Interviewer: An alanine in a loop of the target offers its backbone to two binder strands at once. The target is a SAM-dependent methyltransferase from Actinomycetes, and the binder is a 94-residue minibinder.

Target sequence: MRKTSIYLLGTGIKGTLHLTIETIQALRASRRVYVLHADDAVIEHVRQYCPDVEDMAPLYEGQTVRDDVYREISRRLVDAALETRPVSFLVHGHPLFLVSATEYTLELAESKGLRVSVLPAVSSFDTLLCDLGIDYGYGVQLYDTSTMLQAGWKPNPNVPLLLFQLASTLNRAVIKDDPDLKALAPIVDLLAPIYGGDHRVQVVWSAAHALESSSINELPIDDLVNTDLQLWRRPTLYVPAKI

Starting binder: SNKTVLNLVQEGAEDLPLIIIIVIEGDEVIQVDINLPIEVSAKLEDGIITLDQINVEDEDDRLIFILTPKDDGKIYIVKTNKGEVKTFKRLERR

Backbone model:
Amino acid sequence: MRKTSIYLLGTGIKGTLHLTIETIQALRASRRVYVLHADDAVIEHVRQYCPDVEDMAPLYEGQTVRDDVYREISRRLVDAALETRPVSFLVHGHPLFLVSATEYTLELAESKGLRVSVLPAVSSFDTLLCDLGIDYGYGVQLYDTSTMLQAGWKPNPNVPLLLFQLASTLNRAVIKDDPDLKALAPIVDLLAPIYGGDHRVQVVWSAAHALESSSINELPIDDLVNTDLQLWRRPTLYVPAKI
Amino acid sequence: SNKTVLNLVQEGAEDLPLIIIIVIEGDEVIQVDINLPIEVSAKLEDGIITLDQINVEDEDDRLIFILTPKDDGKIYIVKTNKGEVKTFKRLERR
Repeated sequence: MRKTSIYLLGTGIKGTLHLTIETIQALRASRRVYVLHADDAVIEHVRQYCPDVEDMAPLYEGQTVRDDVYREISRRLVDAALETRPVSFLVHGHPLFLVSATEYTLELAESKGLRVSVLPAVSSFDTLLCDLGIDYGYGVQLYDTSTMLQAGWKPNPNVPLLLFQLASTLNRAVIKDDPDLKALAPIVDLLAPIYGGDHRVQVVWSAAHALESSSINELPIDDLVNTDLQLWRRPTLYVPAKI
Repeated sequence: SNKTVLNLVQEGAEDLPLIIIIVIEGDEVIQVDINLPIEVSAKLEDGIITLDQINVEDEDDRLIFILTPKDDGKIYIVKTNKGEVKTFKRLERR
């Protein structure tokens, strides 16, 4: 009997190509769509399915800590759904892949008796598989970079390692400028003793639209602090296993 | 900023319509979202947009799209290097 009050959706990584049929149907069913981290082309495309679209990016302007933004997003989504439903929250990538606002929305909506439907989407892990051409189904270590560092977890060097969220390494603040090269020093400090500073790693960018090419920069661990990695483009770090 | 977003949808498609969304800032094309799995370079000259496919393994398969505005920018005529000519309608924000 309960109908969906809130859809949690993802655009995927490469705009209109990665939208699933079921995500499009959820957008068409929505009274209003709230977007985060979607580019202008994707937002304009989404208006074809639901003309009432609000970009939540301006919420970053009023806050200094990202977590406060994510909690404000969840509160606005739940408040909107209590007034008129269903509403959608549409994020870049997959809604349950390293998206704190989605987790907060699930918790808050449950406390208000609202049904949430989370639909699958292409994540940056999926595009990473394509860009690297590697089947990680046999085993992989996958971490949010800050979480691994703060917990003091040391990766197993015999298993491939993927580190996400490089741009926000140990930084909870709203990032308004490209992080400097020293932002990755804690990663080097952790990894170099385990792998050797000359162990080669790959920094991977997945294309977000047709003017971008997916690219890989291969470099020694020690050089992560000496290379302009364009962290604002949200790359992922691949650390191959030691042989 | 003075961004212009062109949301272009193919008219009269027998199958799924081709969709081309172009973001222009000043005199430059800064984003292209097209529902084909291709990479392109883009050029804007005198209102005409050229999308030229890059990173093609076989040059015989390379696609080039020339988007020419008509009807005060409400319609675009899209010609390809394969001889196709199609009409695209610019969708307005509602």

How do they meet?

Designer: That alanine is the target's Ala210, hydrogen-bonded to the binder's Val32 and Val40. The binder also reaches the target's Thr16 and its helix from Asp40 to Gln48. All structures and outcomes here are computed rather than measured, so any binding effect could be mistaken.

Interviewer: The first step is I38E. The binder's loop residue Ile38 grazes the target's Lys14 and Ala210. What do you predict for engagement?

Designer: Probably far weaker engagement, with no reliable placement of the binder. Glutamate might suit a nearby lysine, but it may be costly to desolvate here. Such slight contacts leave the cause uncertain.

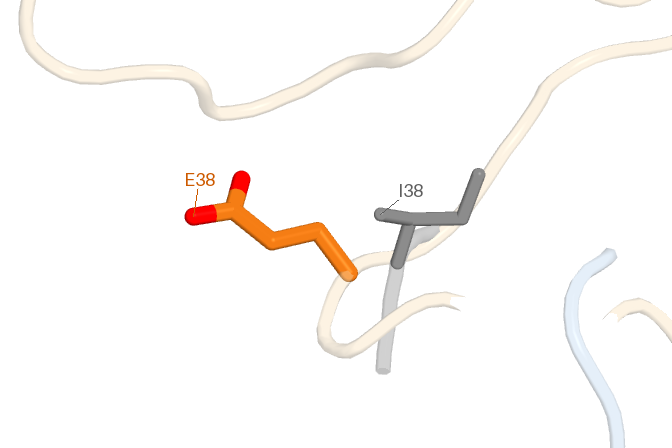
I38E is laid onto the earlier pose, old side chain gray and new orange, with no target residue close enough to be drawn in blue. Here and below, any dashes link polar atoms that lie close in one sampled model; the discussion ignores those that don't recur across predictions.

Interviewer: Next come V29K and Q31H, on the binder's third strand. Val29 brushes the target's Leu211, and Gln31 rests against its Asp39 and His209. How do you classify the variant?

Designer: Strongly affinity-reducing, by prediction. No dependable complex emerges, and neither edit can be blamed alone. The starting design stays.

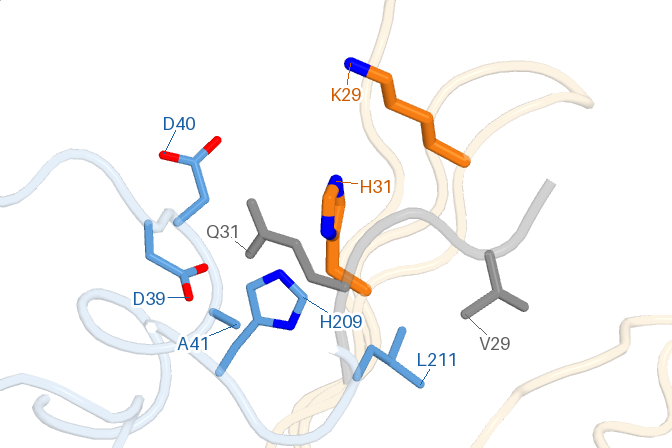
Q31H and V29K are shown with target residues Asp39, Asp40, Ala41, His209 and Leu211.

Interviewer: Q31M changes that same glutamine, alongside R93H. The binder's loop residue Arg93 forms a salt bridge with the target's Glu44 but lies against its Arg47. Does the pair undermine the running best?

Designer: No, it is predicted to build on it, and both edits carry forward. Met31 keeps the glutamine's partners, while His93 rests on the target's Arg47 without the bridge. Relief of like-charge repulsion may help, as may methionine's flexible, nonpolar chain.

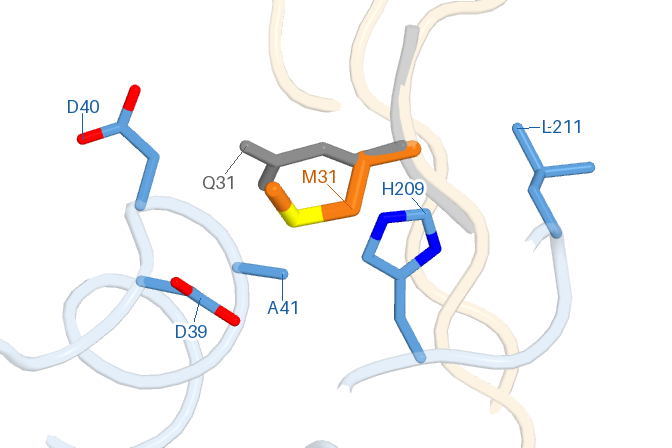
Q31M is shown with target residues Asp39, Asp40, Ala41, His209 and Leu211.

Interviewer: Now D33I, L36Y and H93T. The binder's Asp33, on strand three, hydrogen-bonds to the side chain and backbone of the target's Thr16. Leu36 skims the target's Leu17, and His93 meets its Arg47. Is this favourable?

Designer: No, unfavourable in the prediction, so it is dropped. Ile33 touches the target's Gly15, Thr16 and Ala41 but cannot supply those hydrogen bonds, a plausible cost. Tyr36 and Thr93 make only glancing contact, and the binder's Lys3 loses its salt bridge to the target's Asp40.

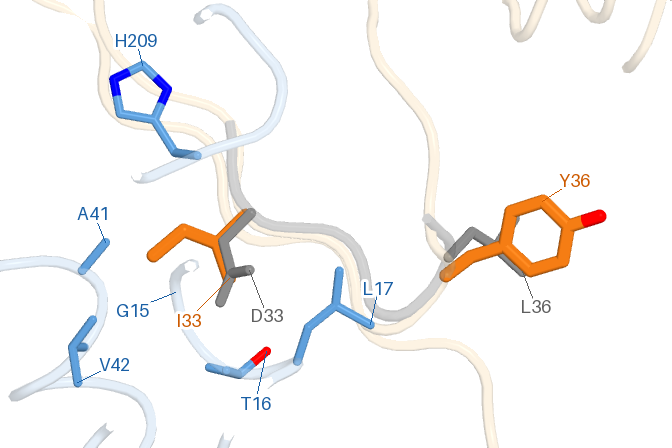
D33I and L36Y are shown with target residues Gly15, Thr16, Leu17, Ala41, Val42 and His209.

Interviewer: V40A shortens a residue on the binder's fourth strand, which both bonds to and leans on the target's Ala210. Does that favour binding or disfavour it?

Designer: It favours predicted binding and joins the running best. The backbone bond survives without the side-chain contact, and the binder's Ala42 now meets the target's Leu211. The smaller residue may let the strand settle differently.

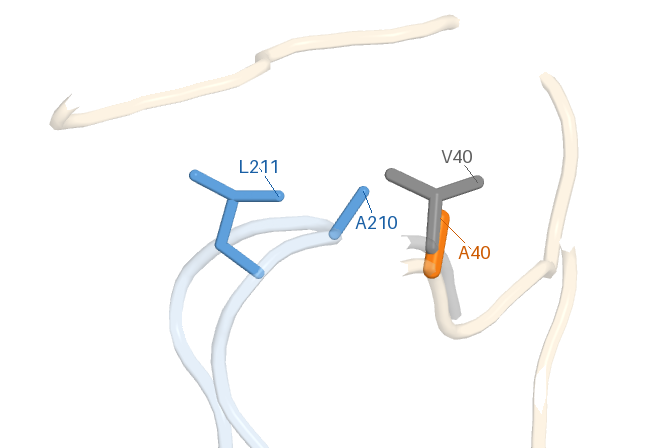
V40A is shown with target residues Ala210 and Leu211.

Interviewer: On strand two, the binder's Ile19 grazes the target's Thr16 and His45, while its loop residue Leu91 lies against the target's Gln48. Briefly: I19H with L91Q, and binding?

Designer: They are expected to improve it, and both stay. His19 only brushes the target's His45 and Gln48, and Gln91 has no lasting partner. The gain may be indirect: the binder's Asn7 and Ile21 add contacts with the target's Glu44, and Ile38 makes a backbone hydrogen bond to its Lys14.

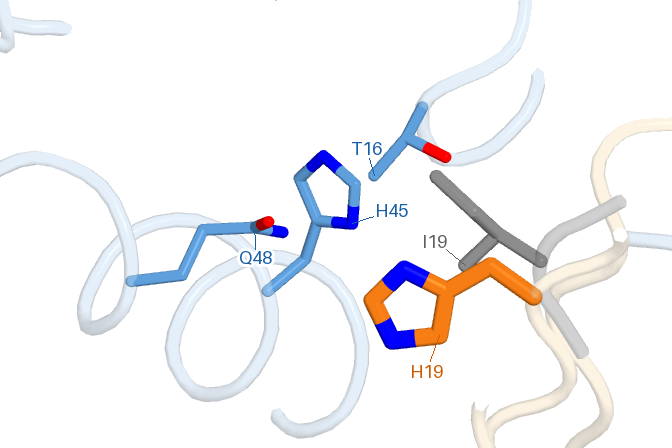
I19H is shown with target residues Thr16, His45 and Gln48.

Interviewer: D33Q alone replaces the aspartate that bonds to the target's Thr16 and touches its Gly15. What is the consequence for engagement?

Designer: Probably weaker engagement, so aspartate stays. Gln33 bonds to the target's Asp39 and the backbones of its Gly15 and Ala208, but its side chain makes no bond to Thr16. The binder's Asn7 and Ile21 also stop nestling against the target's Glu44. I infer that the longer side chain shifts the fit, outweighing its new bonds.

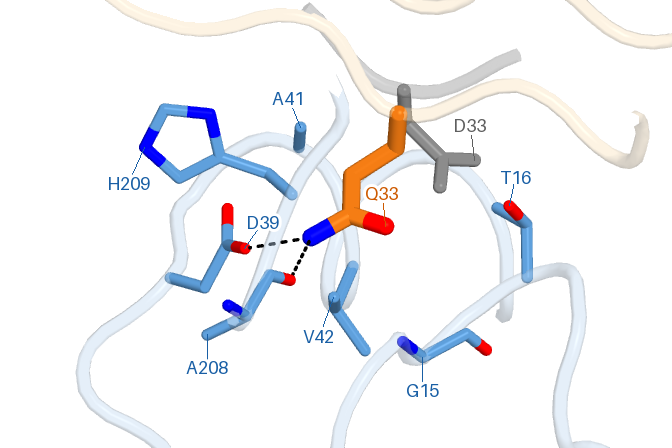
D33Q is shown with target residues Gly15, Thr16, Asp39, Ala41, Val42, Ala208 and His209.

Interviewer: Next are A40V and Q91K. The binder's Ala40 pairs with the backbone of the target's Ala210, and Gln91 has no regular contact. Enhancing, reducing or neutral?

Designer: About neutral for predicted affinity, so the running best stands. Val40 regains its side-chain contact with that alanine, but the binder's Ala42 leaves the target's Leu211, and Lys91 hardly reaches its Glu44. Gains and losses may cancel.

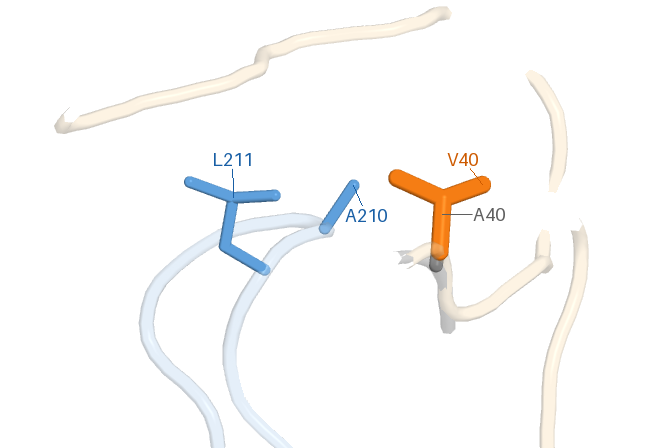
A40V is shown with target residues Ala210 and Leu211.

Interviewer: Take M31T and L36I. The binder's Met31 lies against the target's Asp39, Ala41 and His209, and Leu36 skims its Leu17. Do these undermine the running best?

Designer: No, the variant keeps pace in the prediction, though it is not adopted. Thr31 gives up the target's Ala41 but hydrogen-bonds to its Asp39, perhaps an even trade. Ile36 remains peripheral.

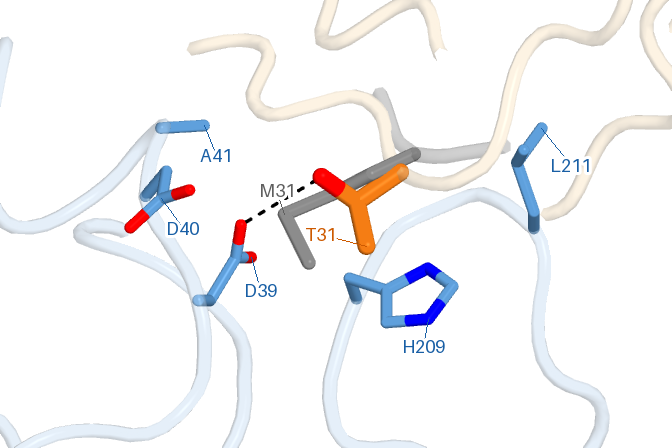
M31T is shown with target residues Asp39, Asp40, Ala41, His209 and Leu211.

Interviewer: Then V32A, L36F and E39K. The binder's Val32 pairs with the target's Ala210 and nestles against its Leu211. In the binder's loops, Leu36 skims the target's Leu17 and Glu39 touches its Ser213. A favourable change?

Designer: No, it is predicted to be highly unfavourable and is discarded. The binder finds no convincing position. Lost nonpolar contact at 32 or the charge reversal at 39 could matter, but the edits cannot be separated.

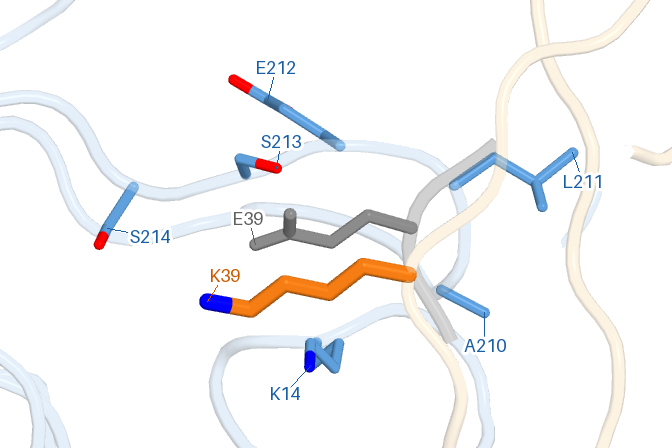
E39K is shown with target residues Lys14, Ala210, Leu211, Glu212, Ser213 and Ser214.

Interviewer: V9Y comes with I21V. The binder's Val9, on strand one, has no consistent target contact. Ile21, on strand two, lies across the target's Ala41, Glu44 and His45. Does this favour binding or disfavour it?

Designer: It heavily disfavours modelled binding, leaving the pose uncertain, and neither edit is kept. Shortening Ile21 may weaken the fit against the helix, though the tyrosine's part is unresolved.

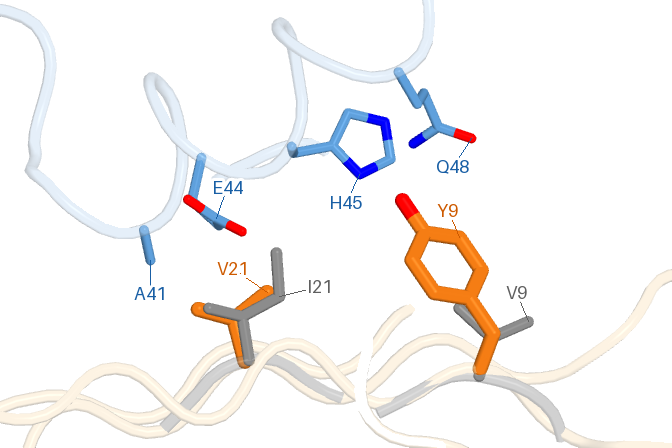
I21V and V9Y are laid onto the earlier pose with target residues Ala41, Glu44, His45 and Gln48.

Interviewer: V32L enlarges the valine beside the target's Ala210 and Leu211. In brief, its effect on binding?

Designer: Essentially none is predicted, and valine stays. Leu32 preserves the backbone bond and touches the same partners, suggesting that either medium-sized aliphatic residue serves.

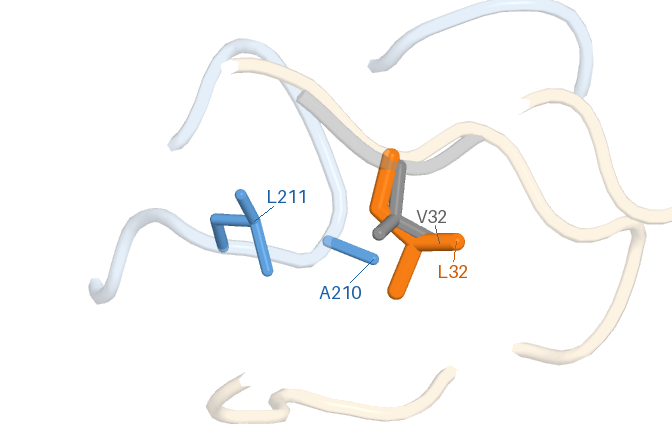
V32L is shown with target residues Ala210 and Leu211.

Interviewer: Now D33Q, I34L and T87V. The binder's Asp33 holds the target's Thr16, neighbouring Ile34 brushes its Leu17 and Ala210, and Thr87, on strand eight, has no stable target contact. Your prediction for engagement?

Designer: Probably much weaker, so all are dropped. Gln33 rearranges the contacts much as before, and Leu34 bonds through its backbone to the target's Thr16. Val87 finds no partner. The contacts do not explain why this fares worse than D33Q alone.

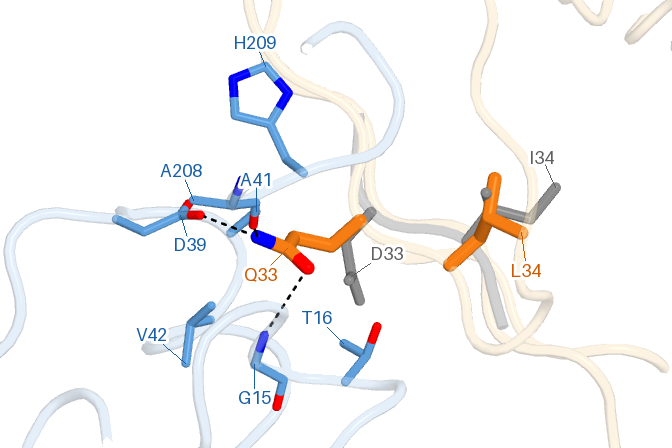
D33Q and I34L are shown with target residues Gly15, Thr16, Asp39, Ala41, Val42, Ala208 and His209.

Interviewer: Consider H19R and I21T. The binder's His19 grazes the target's His45 and Gln48, while Ile21 spans its Ala41, Glu44 and His45. Which class is this?

Designer: Sharply affinity-reducing in the prediction, and not retained. Arg19 hydrogen-bonds to the target's Gln48, but Thr21 reaches only its Ala41. As with valine, a smaller side chain may cover the helix poorly, although neither substitution at 21 comes alone.

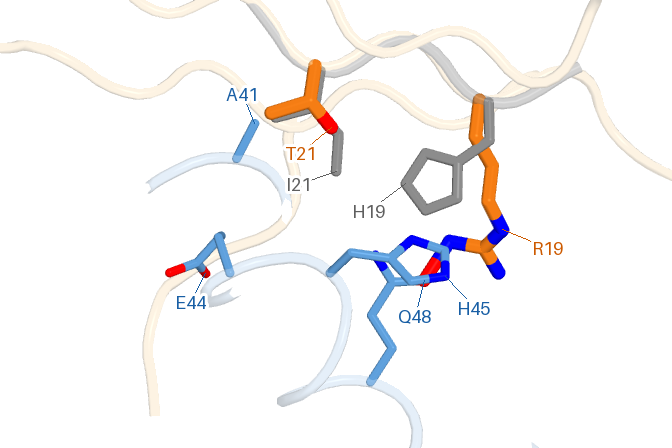
I21T and H19R are shown with target residues Ala41, Glu44, His45 and Gln48.

Interviewer: V32S comes with N35W. The binder's Val32 sits against the target's Ala210 and Leu211, and its loop residue Asn35 skims the target's Leu17. Does this undermine the running best?

Designer: Yes, the prediction is that it undermines it badly, so it is set aside. No trustworthy arrangement appears. Serine may offer the target's Leu211 too little nonpolar surface, or tryptophan may crowd the loop.

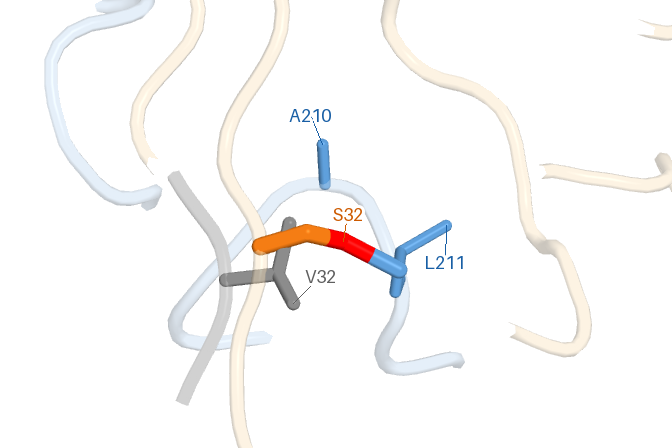
V32S is shown with target residues Ala210 and Leu211.

Interviewer: Next are N7G, V9Y and A40V. On strand one, the binder's Asn7 hydrogen-bonds to the target's Glu44, while Val9 has no settled partner. Ala40 pairs with the target's Ala210. Is the combination favourable?

Designer: Yes, favourable for predicted binding, and it becomes the running best. Tyr9 hydrogen-bonds to the target's His45 and lies against it and Gln48. Gly7 scarcely touches the target's Glu44, which now bonds to the binder's Gln91, and Val40 again leans on the target's Ala210. Glycine may make room for the rearrangement, but no edit earns sole credit. Tyrosine's earlier result evidently depends on its context.

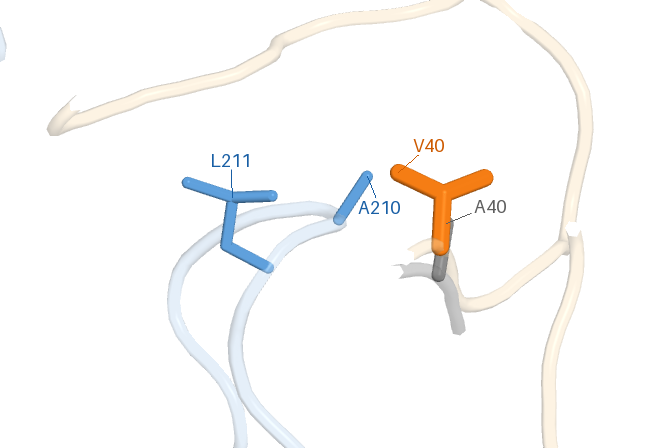
A40V is shown with target residues Ala210 and Leu211.

Interviewer: What about I34V, P37T and E39H? The binder's Ile34 and Pro37 both brush the target's Leu17, Ile34 also grazes its Ala210, and Glu39 hydrogen-bonds to its Ser213. Is binding favoured or disfavoured?

Designer: Strongly disfavoured, as computed, with no credible docking, so nothing changes. Removing proline could loosen the loop, and replacing glutamate could cost the serine bond.

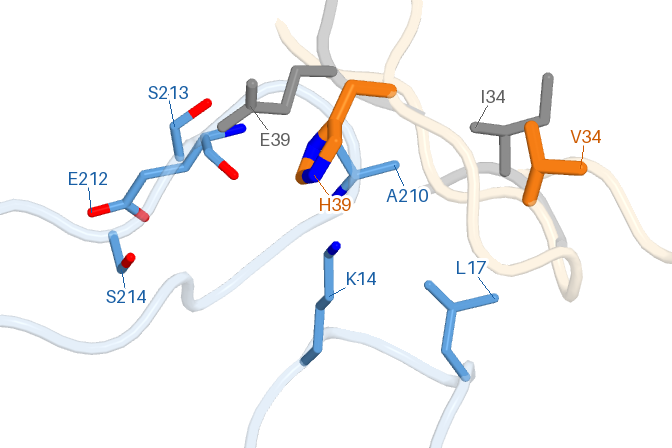
E39H and I34V are shown with target residues Lys14, Leu17, Ala210, Glu212, Ser213 and Ser214.

Interviewer: Now V5R, V32F and A42P, all in binder strands. Val5 rests on the target's Glu44, Val32 meets its Ala210 and Leu211, and Ala42 grazes that leucine. Briefly, the effect on binding?

Designer: They are expected to impair it severely, and the placement becomes unreliable. Proline lacks a backbone NH and may disrupt the strand, while phenylalanine may be too bulky. Arginine could contribute too.

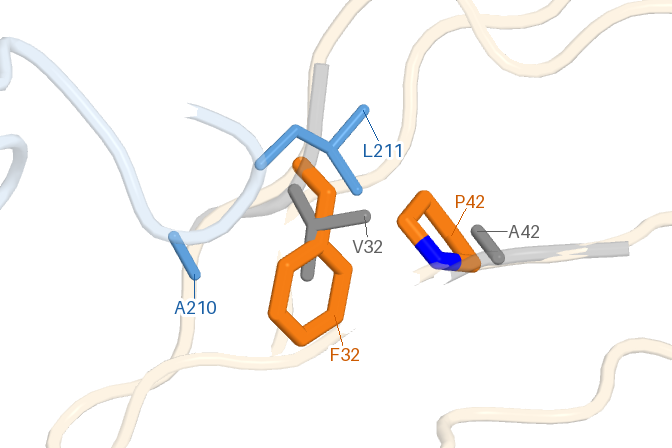
V32F and A42P are laid onto the earlier pose with target residues Ala210 and Leu211.

Interviewer: Which design is best overall?

Designer: The one carrying N7G, V9Y, I19H, Q31M, L91Q and R93H, with Val40 restored. Its predicted binding is far better than the start's, and its interface is modelled with confidence.

Final binder: SNKTVLGLYQEGAEDLPLHIIIVIEGDEVIMVDINLPIEVSAKLEDGIITLDQINVEDEDDRLIFILTPKDDGKIYIVKTNKGEVKTFKRQEHR

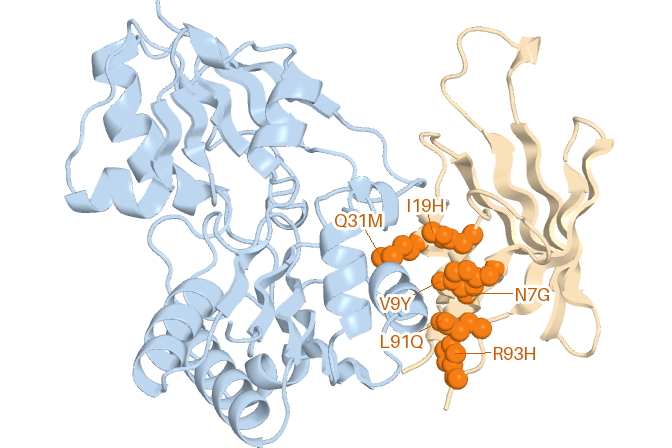
The final complex shows the target in pale blue, the binder in pale orange and the side chains that differ from the start as orange spheres.

Interviewer: What does this target want from a binder?

Designer: The predictions favour backbone pairing with the target's Ala210 from binder positions 32 and 40, with valine or leucine at 32 and alanine or valine at 40. They favour the short Asp33 for the target's Thr16, Glu39 for its Ser213, and methionine or threonine at 31 beside its Asp39 and His209.

Along the target's helix, the favoured design lays Val5, Ile21 and Val23 across the surface and pairs Lys3 with the target's Asp40. Tyr9, accompanied by Gly7, joins His19 at the target's His45, while polar Gln91 and His93 bond to its Glu44.

Avoid glutamate at binder position 38 and glutamine at 33. On evidence from combined edits only, be wary of isoleucine at 33, smaller residues at 21, tiny or aromatic ones at 32, replacing Glu39, and proline in the fourth strand.